User: Let's work through a 90-residue minibinder against the (S)-ureidoglycine aminohydrolase cupin domain-containing protein from Glycine subgen. Soja. The two chains are these.
Target: MTPNKLYFHLSPDLTTVFFHLTPELTMSVESKPTELRLLELGVISWTKWGRAPGQYESHTEAQETYFLLRGRVKFIPKDSTYDPIEFGAGDLVTIPKGLTCTWDISVAVDAHYKFQP
Starting binder: SALSPEEEARQYSNILMDQMARFASAPDMSPEERLRILRRRLRFMAGLTEAQAEEIAREAIRLMEAGEFNEEVAERLGERVLEFARRNRQ

Co-folded model of the target and the binder:
Amino acid sequence: MTPNKLYFHLSPDLTTVFFHLTPELTMSVESKPTELRLLELGVISWTKWGRAPGQYESHTEAQETYFLLRGRVKFIPKDSTYDPIEFGAGDLVTIPKGLTCTWDISVAVDAHYKFQP
Amino acid sequence: SALSPEEEARQYSNILMDQMARFASAPDMSPEERLRILRRRLRFMAGLTEAQAEEIAREAIRLMEAGEFNEEVAERLGERVLEFARRNRQ
């Protein structure tokens, strides 16, 4: 089944884009969360991870949240009639459980991440 | 910006610890599903080849199922992941 690509919307404060990939799967990108918000989430204690430029297939076995310190990513869901979803440095990204995708990394990623934030 | 070998190995040790904690919270997951998940994770997170990822994943899961997976094991396996990852970049 082709994912429903008809809908995305912004949060009321215009900082977060929600991508409704299917009725069951929603991804979000929050631009430049405040330092207070990052502290409240506990981002500094999340596992660190880095990845060089390249194209990498991923499948999420649980919801994953990434905060990018550096990077530029074109994120491509497997049923890719979507335009790539772009995110980079300063973005807090939540990827739903059960999504197969490609990360097309053009600037090396340096991030903190957590399962099921 | 560049991680030392020690920092990179610790990163891989932590990735393994995270994944083992996930498996422990899902006791009904089959051994085959655990292997598939950890292989894919190692390929994505560390850039291991399929064969390298399978080698590390089988050992980690074998030790977990035997009740022998701990921080010392994670450090040892993390160093092996580092060796593979750096070899693949050379």
């Amino acid at each position: 089944m082709t994912p429903n690509k008809l809908y995305f919307h912004l949060s009321p404060d215009l900082t977060t884009v929600f991508f409704h990939l299917t009725p069951e799967l929603t991804m979000s990108v929050e631009s430049k969360p405040t330092e207070l918000r990052l502290l409240e989430l506990g981002v500094i204690s999340w596992t660190k991870w880095g990845r060089a430029p390249g194209q990498y297939e991923s499948h999420t076995e649980a919801q994953e949240t990434y905060f990018l310190l550096r990077g530029r990513v074109k994120f491509i869901p497997k049923d890719s009639t979507y335009d790539p979803i772009e995110f980079g440095a300063g973005d807090l990204v939540t990827i739903p459980k059960g999504l197969t995708c490609t990360w097309d990394i053009s600037v090396a990623v340096d991030a903190h991440y957590k399962f099921q934030p | 910006s560049a991680l030392s070998p020690e920092e990179e190995a610790r990163q891989y040790s932590n990735i393994l610890m995270d994944q083992m904690a996930r498996f422990a919270s899902a006791p009904d997951m089959s051994p085959e599903e655990r292997l598939r998940i950890l292989r894919r994770r190692l390929r994505f997170m560390a850039g291991l080849t399929e064969a390298q990822a399978e080698e590390i994943a089988r050992e980690a899961i074998r030790l977990m199922e035997a009740g022998e997976f701990n921080e010392e094991v994670a450090e040892r396996l993390g160093e092996r992941v580092l060796e593979f990852a750096r070899r693949n970049r050379q």
What is the target, and what does its site look like?

Model: It is a plant protein of the cupin fold, named for an enzyme activity that releases ammonia from ureidoglycine; the sequence here may be only one domain of it. The site lies mostly on strands: target T47 to R51, Y56 to H59, E64, Y66, W103, D110, Y113 and F115, with E61, K97 and P117 in loops. So it offers an aromatic surface (W49, Y56, Y66, W103, Y113, F115) bordered by acidic residues such as E61 and E64, with a few basic ones such as K48.

User: How does the starting binder meet it?

Model: With two helices. On helix 1, binder Q11 lies against target K48 and W49, D18 hydrogen-bonds to target T47 and Y113, and R22 rests on target F115. On helix 2, binder F44 sits among target W49, Y56, S58 and W103, M45 contacts target W49 and Y113, and R36, R40 and R41 pair with target E61 or E64. Nothing here is measured: the structures are modelled, and each effect on binding is a computed judgement, drawn from how a structure prediction model rates the interface. This starting design is the first reference.

User: Round one is S13A, on helix 1. What happens?

Model: It is predicted to be neutral, so the reference stays. Binder S13 has no steady contact with the target, and neither does A13. Swapping one small side chain for another there plausibly leaves the interface little to notice.

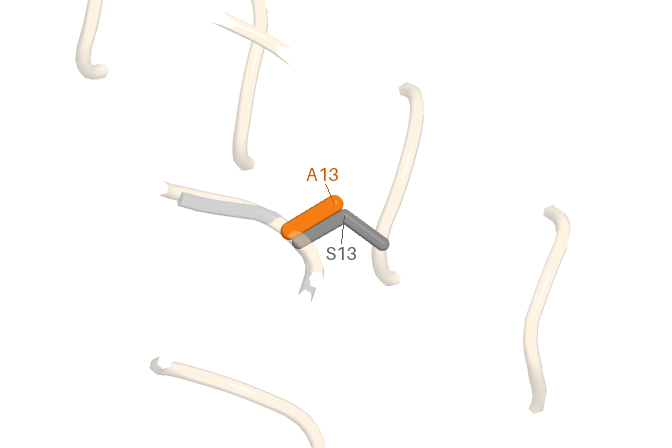
Close-up of S13A, old side chain gray and new one orange; target residues would be blue, but none is close enough to be drawn. Only one of the repeated predictions is pictured each time, with dashes for its possible hydrogen bonds; only those that persist from model to model count as bonds in the text.

User: The next round pairs two mutations, I15L on helix 1 and A46E on helix 2.

Model: Together they score far below the reference, which is kept. Binder I15 only grazes target W49 and Y113, and A46 only grazes target R51. With both changed, the model no longer settles on a way of docking the two chains, so there are no new contacts to read. The pair can't be split from this round alone.

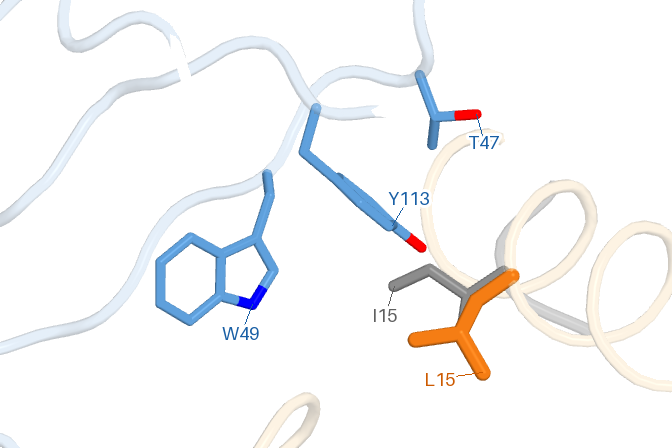
Close-up of I15L, with target T47, W49 and Y113 drawn.

User: Now S1G, in the loop at the start of the chain, together with F44E on helix 2.

Model: This pair is predicted to be strongly deleterious, and the reference is unchanged. Binder S1 merely brushes target R70, while F44 packs against target W49, Y56, S58 and W103, and its backbone hydrogen-bonds to target R51. The double mutant has no dependable docked arrangement. A charged glutamate probably suits that aromatic surroundings poorly, though S1G changes at the same time.

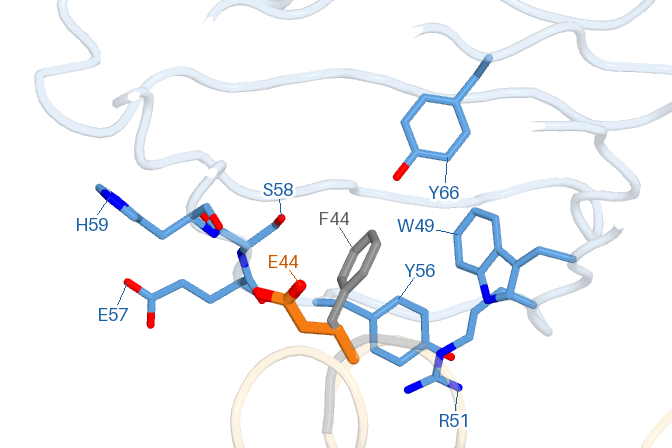
Close-up of F44E laid onto the earlier design's pose, with target W49, Y56, S58 and nearby residues drawn.

User: What about D18E on helix 1? The charge is the same and the side chain is longer.

Model: It scores below the reference, which therefore stands. Binder D18 hydrogen-bonds to target T47 and Y113; E18 keeps both bonds and also touches target F115. On paper nothing is lost, so the contacts don't explain the drop.

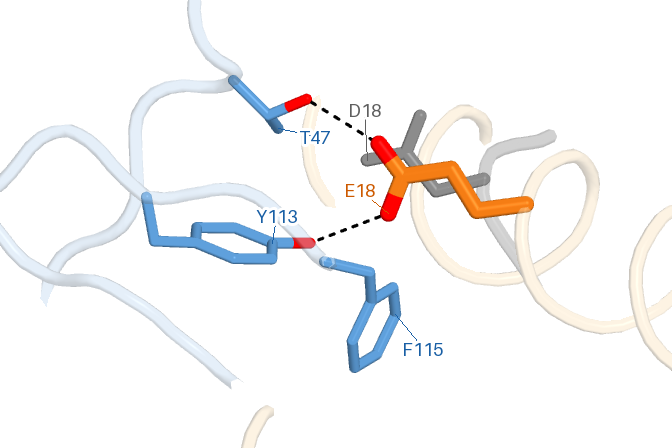
Close-up of D18E, with target T47, Y113 and F115 drawn.

User: And R43Q, on helix 2?

Model: Predicted neutral, and the reference remains. Binder R43 is at the margin of the interface, just reaching target R51, and Q43 does the same. Elsewhere, binder D18 loses its hydrogen bond to target Y113, without a visible cost overall. The side chain's positive charge seems to matter little here.

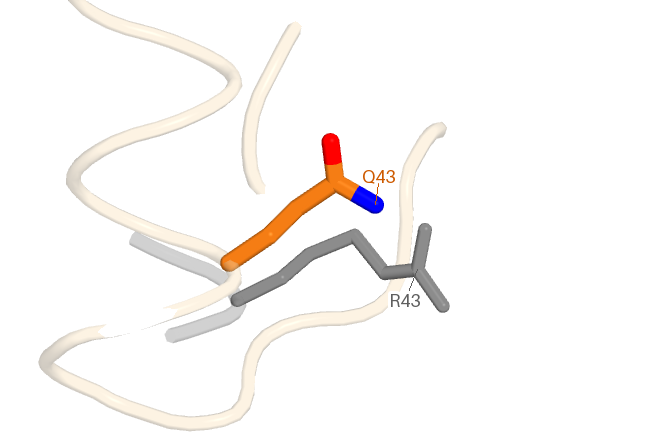
Close-up of R43Q, with no target residue near enough to be drawn.

User: The next round combines R40M and F44H, both on helix 2.

Model: The combination falls far below the reference, so it is not carried forward. In the reference, binder R40 packs against target H59 and forms a salt bridge with target E61, while F44 occupies its aromatic surroundings. Once both change, the model can't place the binder reliably. Methionine can't form the salt bridge and histidine is more polar than phenylalanine, so either could contribute; the round doesn't say which does.

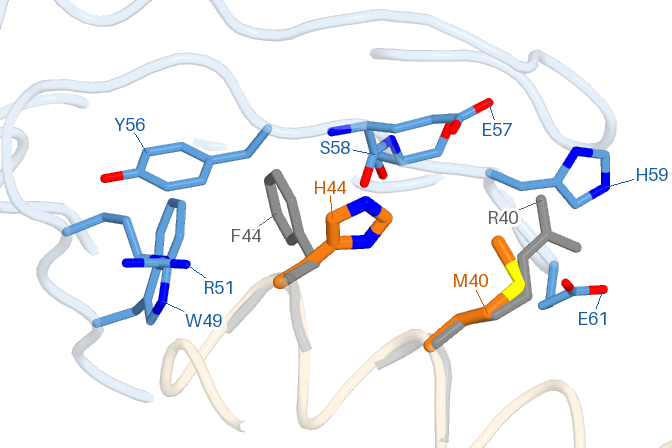
Close-up of R40M and F44H laid onto the earlier design's pose, with target W49, Y56, H59, E61 and neighbours drawn.

User: Then R40W by itself?

Model: R40W is predicted to be deleterious, and the reference holds. Binder W40 does find partners: it packs on target H59, T60 and E64 and hydrogen-bonds to the backbone of target H59. What it gives up is the salt bridge with target E61, and binder D18 also loses its bond to target Y113. A likely reason is that an uncharged side chain can't answer the acidic E61.

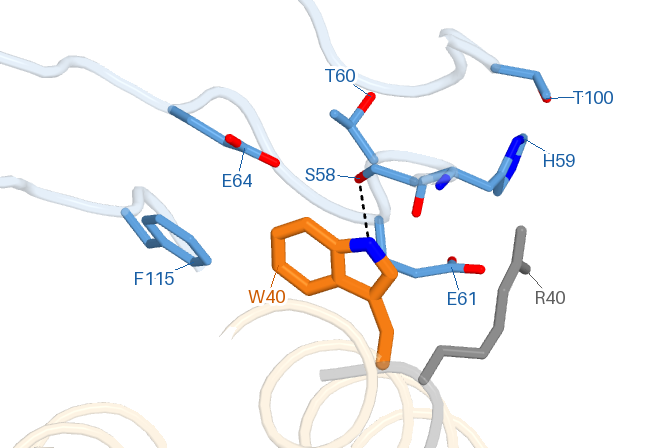
Close-up of R40W, with target H59, T60, E61, E64 and neighbours drawn.

User: Round eight is M45T, on helix 2.

Model: It scores far below the reference, which stays in place. Binder M45 packs on target W49 and Y113, and its backbone hydrogen-bonds to target W49. With T45 the model finds no trustworthy docking. Threonine is smaller and more polar, so it probably covers those two aromatic residues less well.

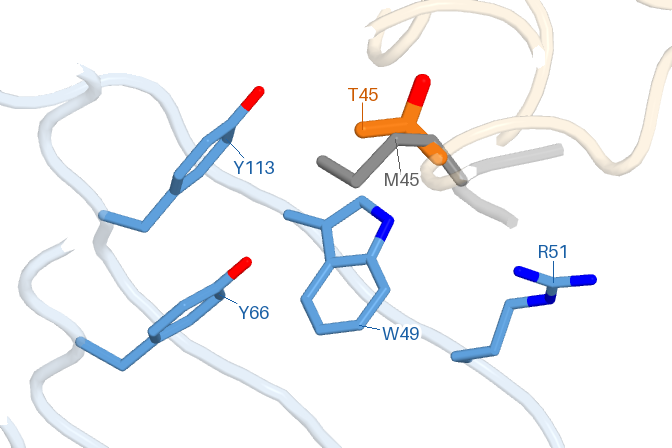
Close-up of M45T, with target W49, R51, Y66 and Y113 drawn.

User: What does R22Y do, towards the end of helix 1?

Model: It is predicted to be beneficial, and R22Y becomes part of the new reference. Binder R22 lies on target F115; Y22 keeps that contact and adds target P117. Nearby, binder N14 now packs on target T47 and Q19 on target F115. There are losses too: D18's bond to target Y113, R36's salt bridge with target E61, and R41's packing on target F115. An aromatic ring plausibly suits F115 and P117 better than a charged chain does.

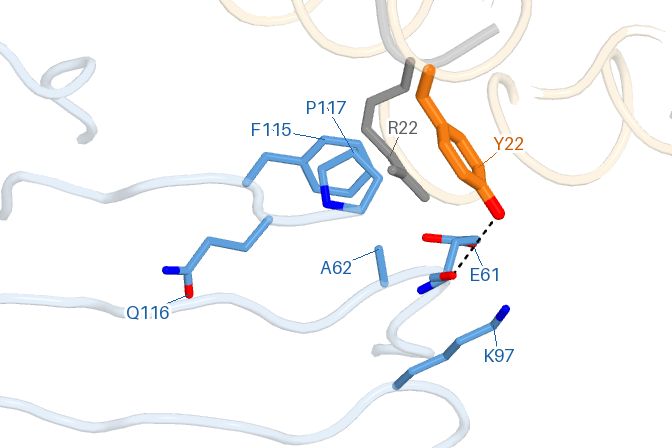
Close-up of R22Y, with target E61, F115, P117 and neighbours drawn.

User: On that new reference, F44L keeps position 44 hydrophobic. How does it do?

Model: Very poorly: it is predicted to be strongly deleterious, and the reference with Y22 is retained. Binder F44 still contacts target W49, Y56, S58 and W103 before the change; with L44 the docked arrangement is lost. This is a single mutation, so the effect belongs to position 44. Being hydrophobic is apparently not enough, and the smaller, non-aromatic leucine may leave the aromatic surface underfilled.

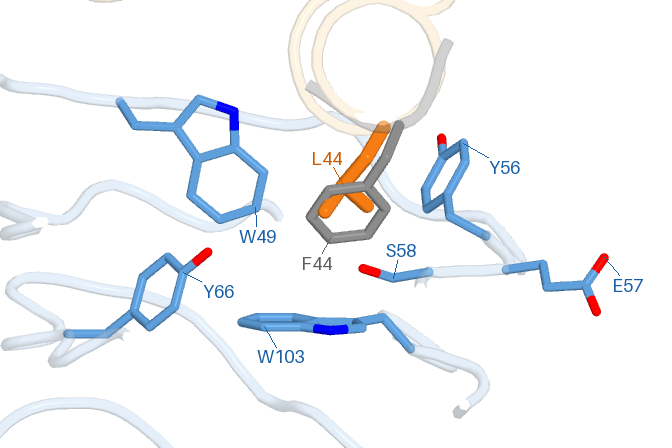
Close-up of F44L, with target W49, Y56, S58, W103 and neighbours drawn.

User: Next come Q19M on helix 1 and R41Q on helix 2, together.

Model: The pair scores below the reference, so neither is kept. Binder M19 packs on target F115 just as Q19 does. Binder R41, however, has a salt bridge with target E64, and Q41 only skims E64 and F115. Binder Q11 also picks up target K48. Losing the charge pair is a reasonable suspect, but two changes are in play.

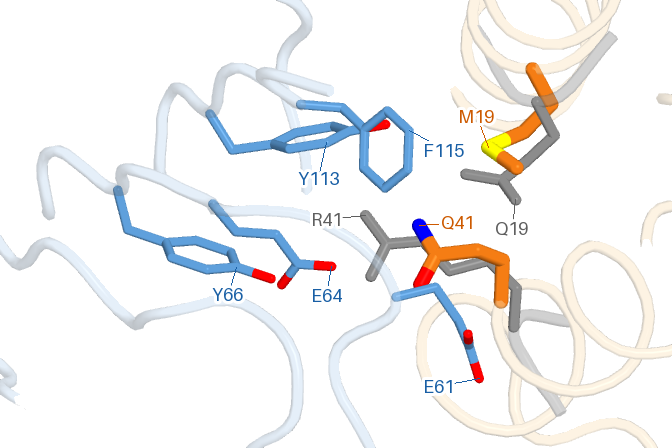
Close-up of Q19M and R41Q, with target E61, E64, F115 and neighbours drawn.

User: And Q19M again, this time with R43M on helix 2?

Model: This pair is predicted to be beneficial, and both mutations enter the new reference. Binder M19 still packs on target F115, and position 43 still hydrogen-bonds to target R51 through its backbone, which a side-chain swap can leave intact. The listed contacts are the same before and after, so they don't explain the gain, nor can it be assigned to one mutation. It does show that M19 is tolerated, which adds to the suspicion about R41Q.

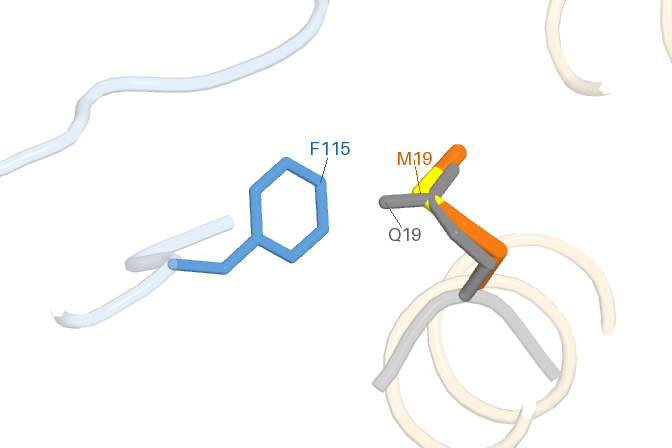
Close-up of Q19M, with target F115 drawn.

User: I37L on helix 2 looks like a small change. Is it?

Model: Not by the prediction: it scores below the reference, which is unchanged. Binder I37 packs on target E61, and so does L37. The two side chains are equal in size and differ only in shape, and the contacts give no reason for the loss.

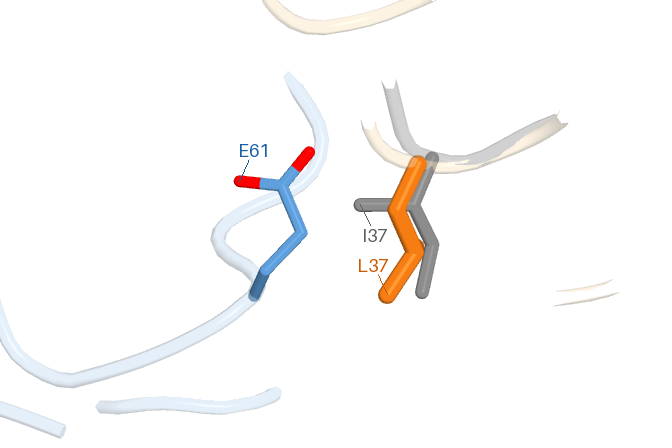
Close-up of I37L, with target E61 drawn.

User: What about Q11L, on helix 1?

Model: Q11L scores above the reference and replaces it. Binder Q11 packs on target K48 and W49 and hydrogen-bonds to the backbone of target G50. L11 gives up that bond and packs on target T47, W49 and Y113 instead. Around it, binder L3 reaches target W49, E7 reaches target K48, and N14 hydrogen-bonds to target T47. A hydrophobic side chain probably fits better beside W49 and Y113 than a polar one.

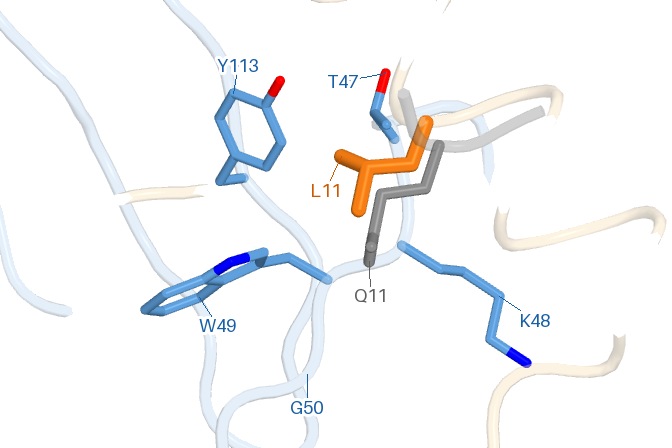
Close-up of Q11L, with target T47, K48, W49, G50 and Y113 drawn.

User: Now I15E, on the same helix.

Model: It is predicted to be strongly deleterious, so the reference with L11 stays. Binder I15 just touches target Y113, while E15 forms a hydrogen bond to it. The added bond doesn't rescue the design; perhaps a charge is costly in a place that had held a hydrophobic residue.

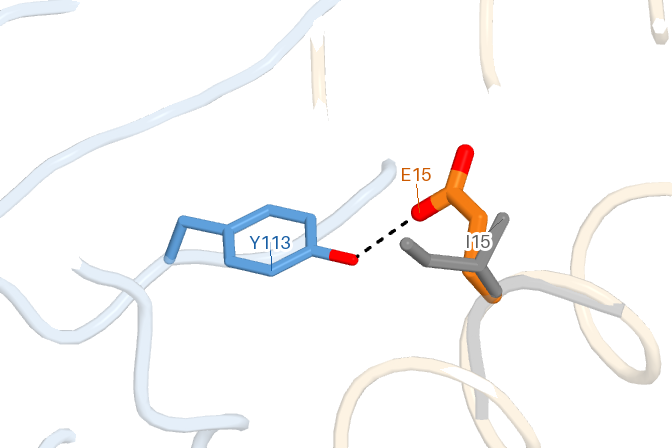
Close-up of I15E, with target Y113 drawn.

User: And D18W, also on helix 1?

Model: D18W lands far below the reference, which is kept. Binder D18 packs on target F115 here; W18 spreads over target T47, Y113 and F115, but binder L11 loses its contact with Y113. The much bulkier tryptophan may be crowding its neighbour, so more contact at one position isn't a gain overall.

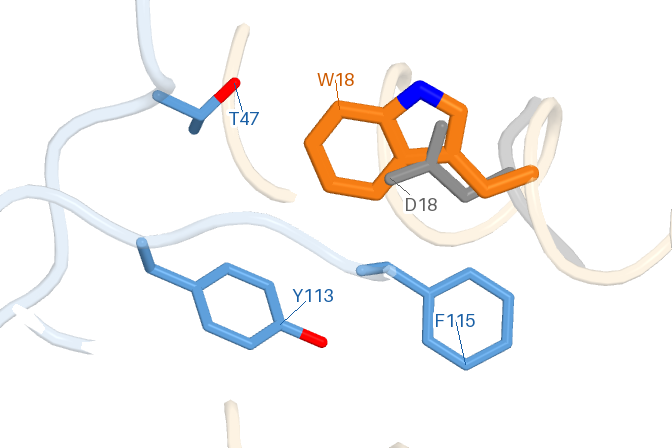
Close-up of D18W, with target T47, Y113 and F115 drawn.

User: Which design comes out on top?

Model: The one carrying Q11L, Q19M, R22Y and R43M, which is predicted to be far better than the start.
Final binder: SALSPEEEARLYSNILMDMMAYFASAPDMSPEERLRILRRRLMFMAGLTEAQAEEIAREAIRLMEAGEFNEEVAERLGERVLEFARRNRQ
In its model, binder E7 also forms a salt bridge with target K48, and Y22 hydrogen-bonds to the backbone of target E61. Whether it really binds is unknown.

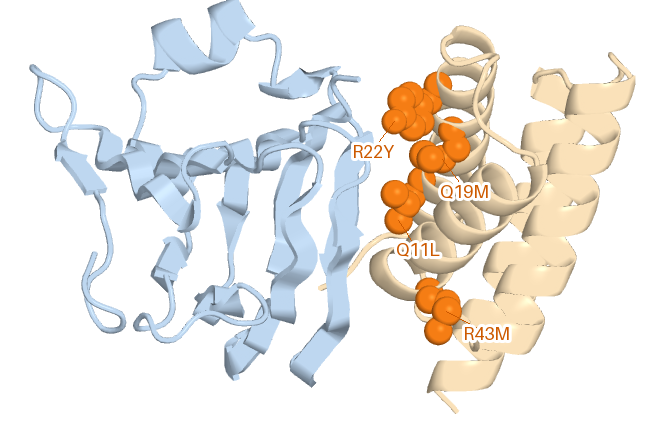
The whole final complex, target pale blue and binder pale orange, with the side chains that differ from the start as orange spheres.

User: So what does this target want from a binder?

Model: The predictions favor an aromatic anchor at binder position 44, against target W49, Y56, S58 and W103: leucine alone fails there, and glutamate and histidine fail in pairs. Next to it, position 45 favors methionine over the smaller threonine. On helix 1, a hydrophobic residue at 11 suits target W49 and Y113, and an aromatic one at 22 suits F115 and P117. Position 15 disfavors glutamate; leucine there was only tried alongside A46E, so it remains open.

The acidic edge favors arginine. At binder position 40 it pairs with target E61 and outscores tryptophan; at 41 it pairs with E64, and removing it is suspect, though only tested alongside Q19M. Aspartate at 18 and isoleucine at 37 are best left alone, even against close relatives, for reasons the contacts don't show. Position 13 accepts alanine, and 43 accepts glutamine; methionine at 19 and 43 helps as a pair, with the credit unresolved.

What to avoid, then, is charge or lost bulk on the aromatic surface, lost charge beside E61, and the assumption that an extra contact always means a better design.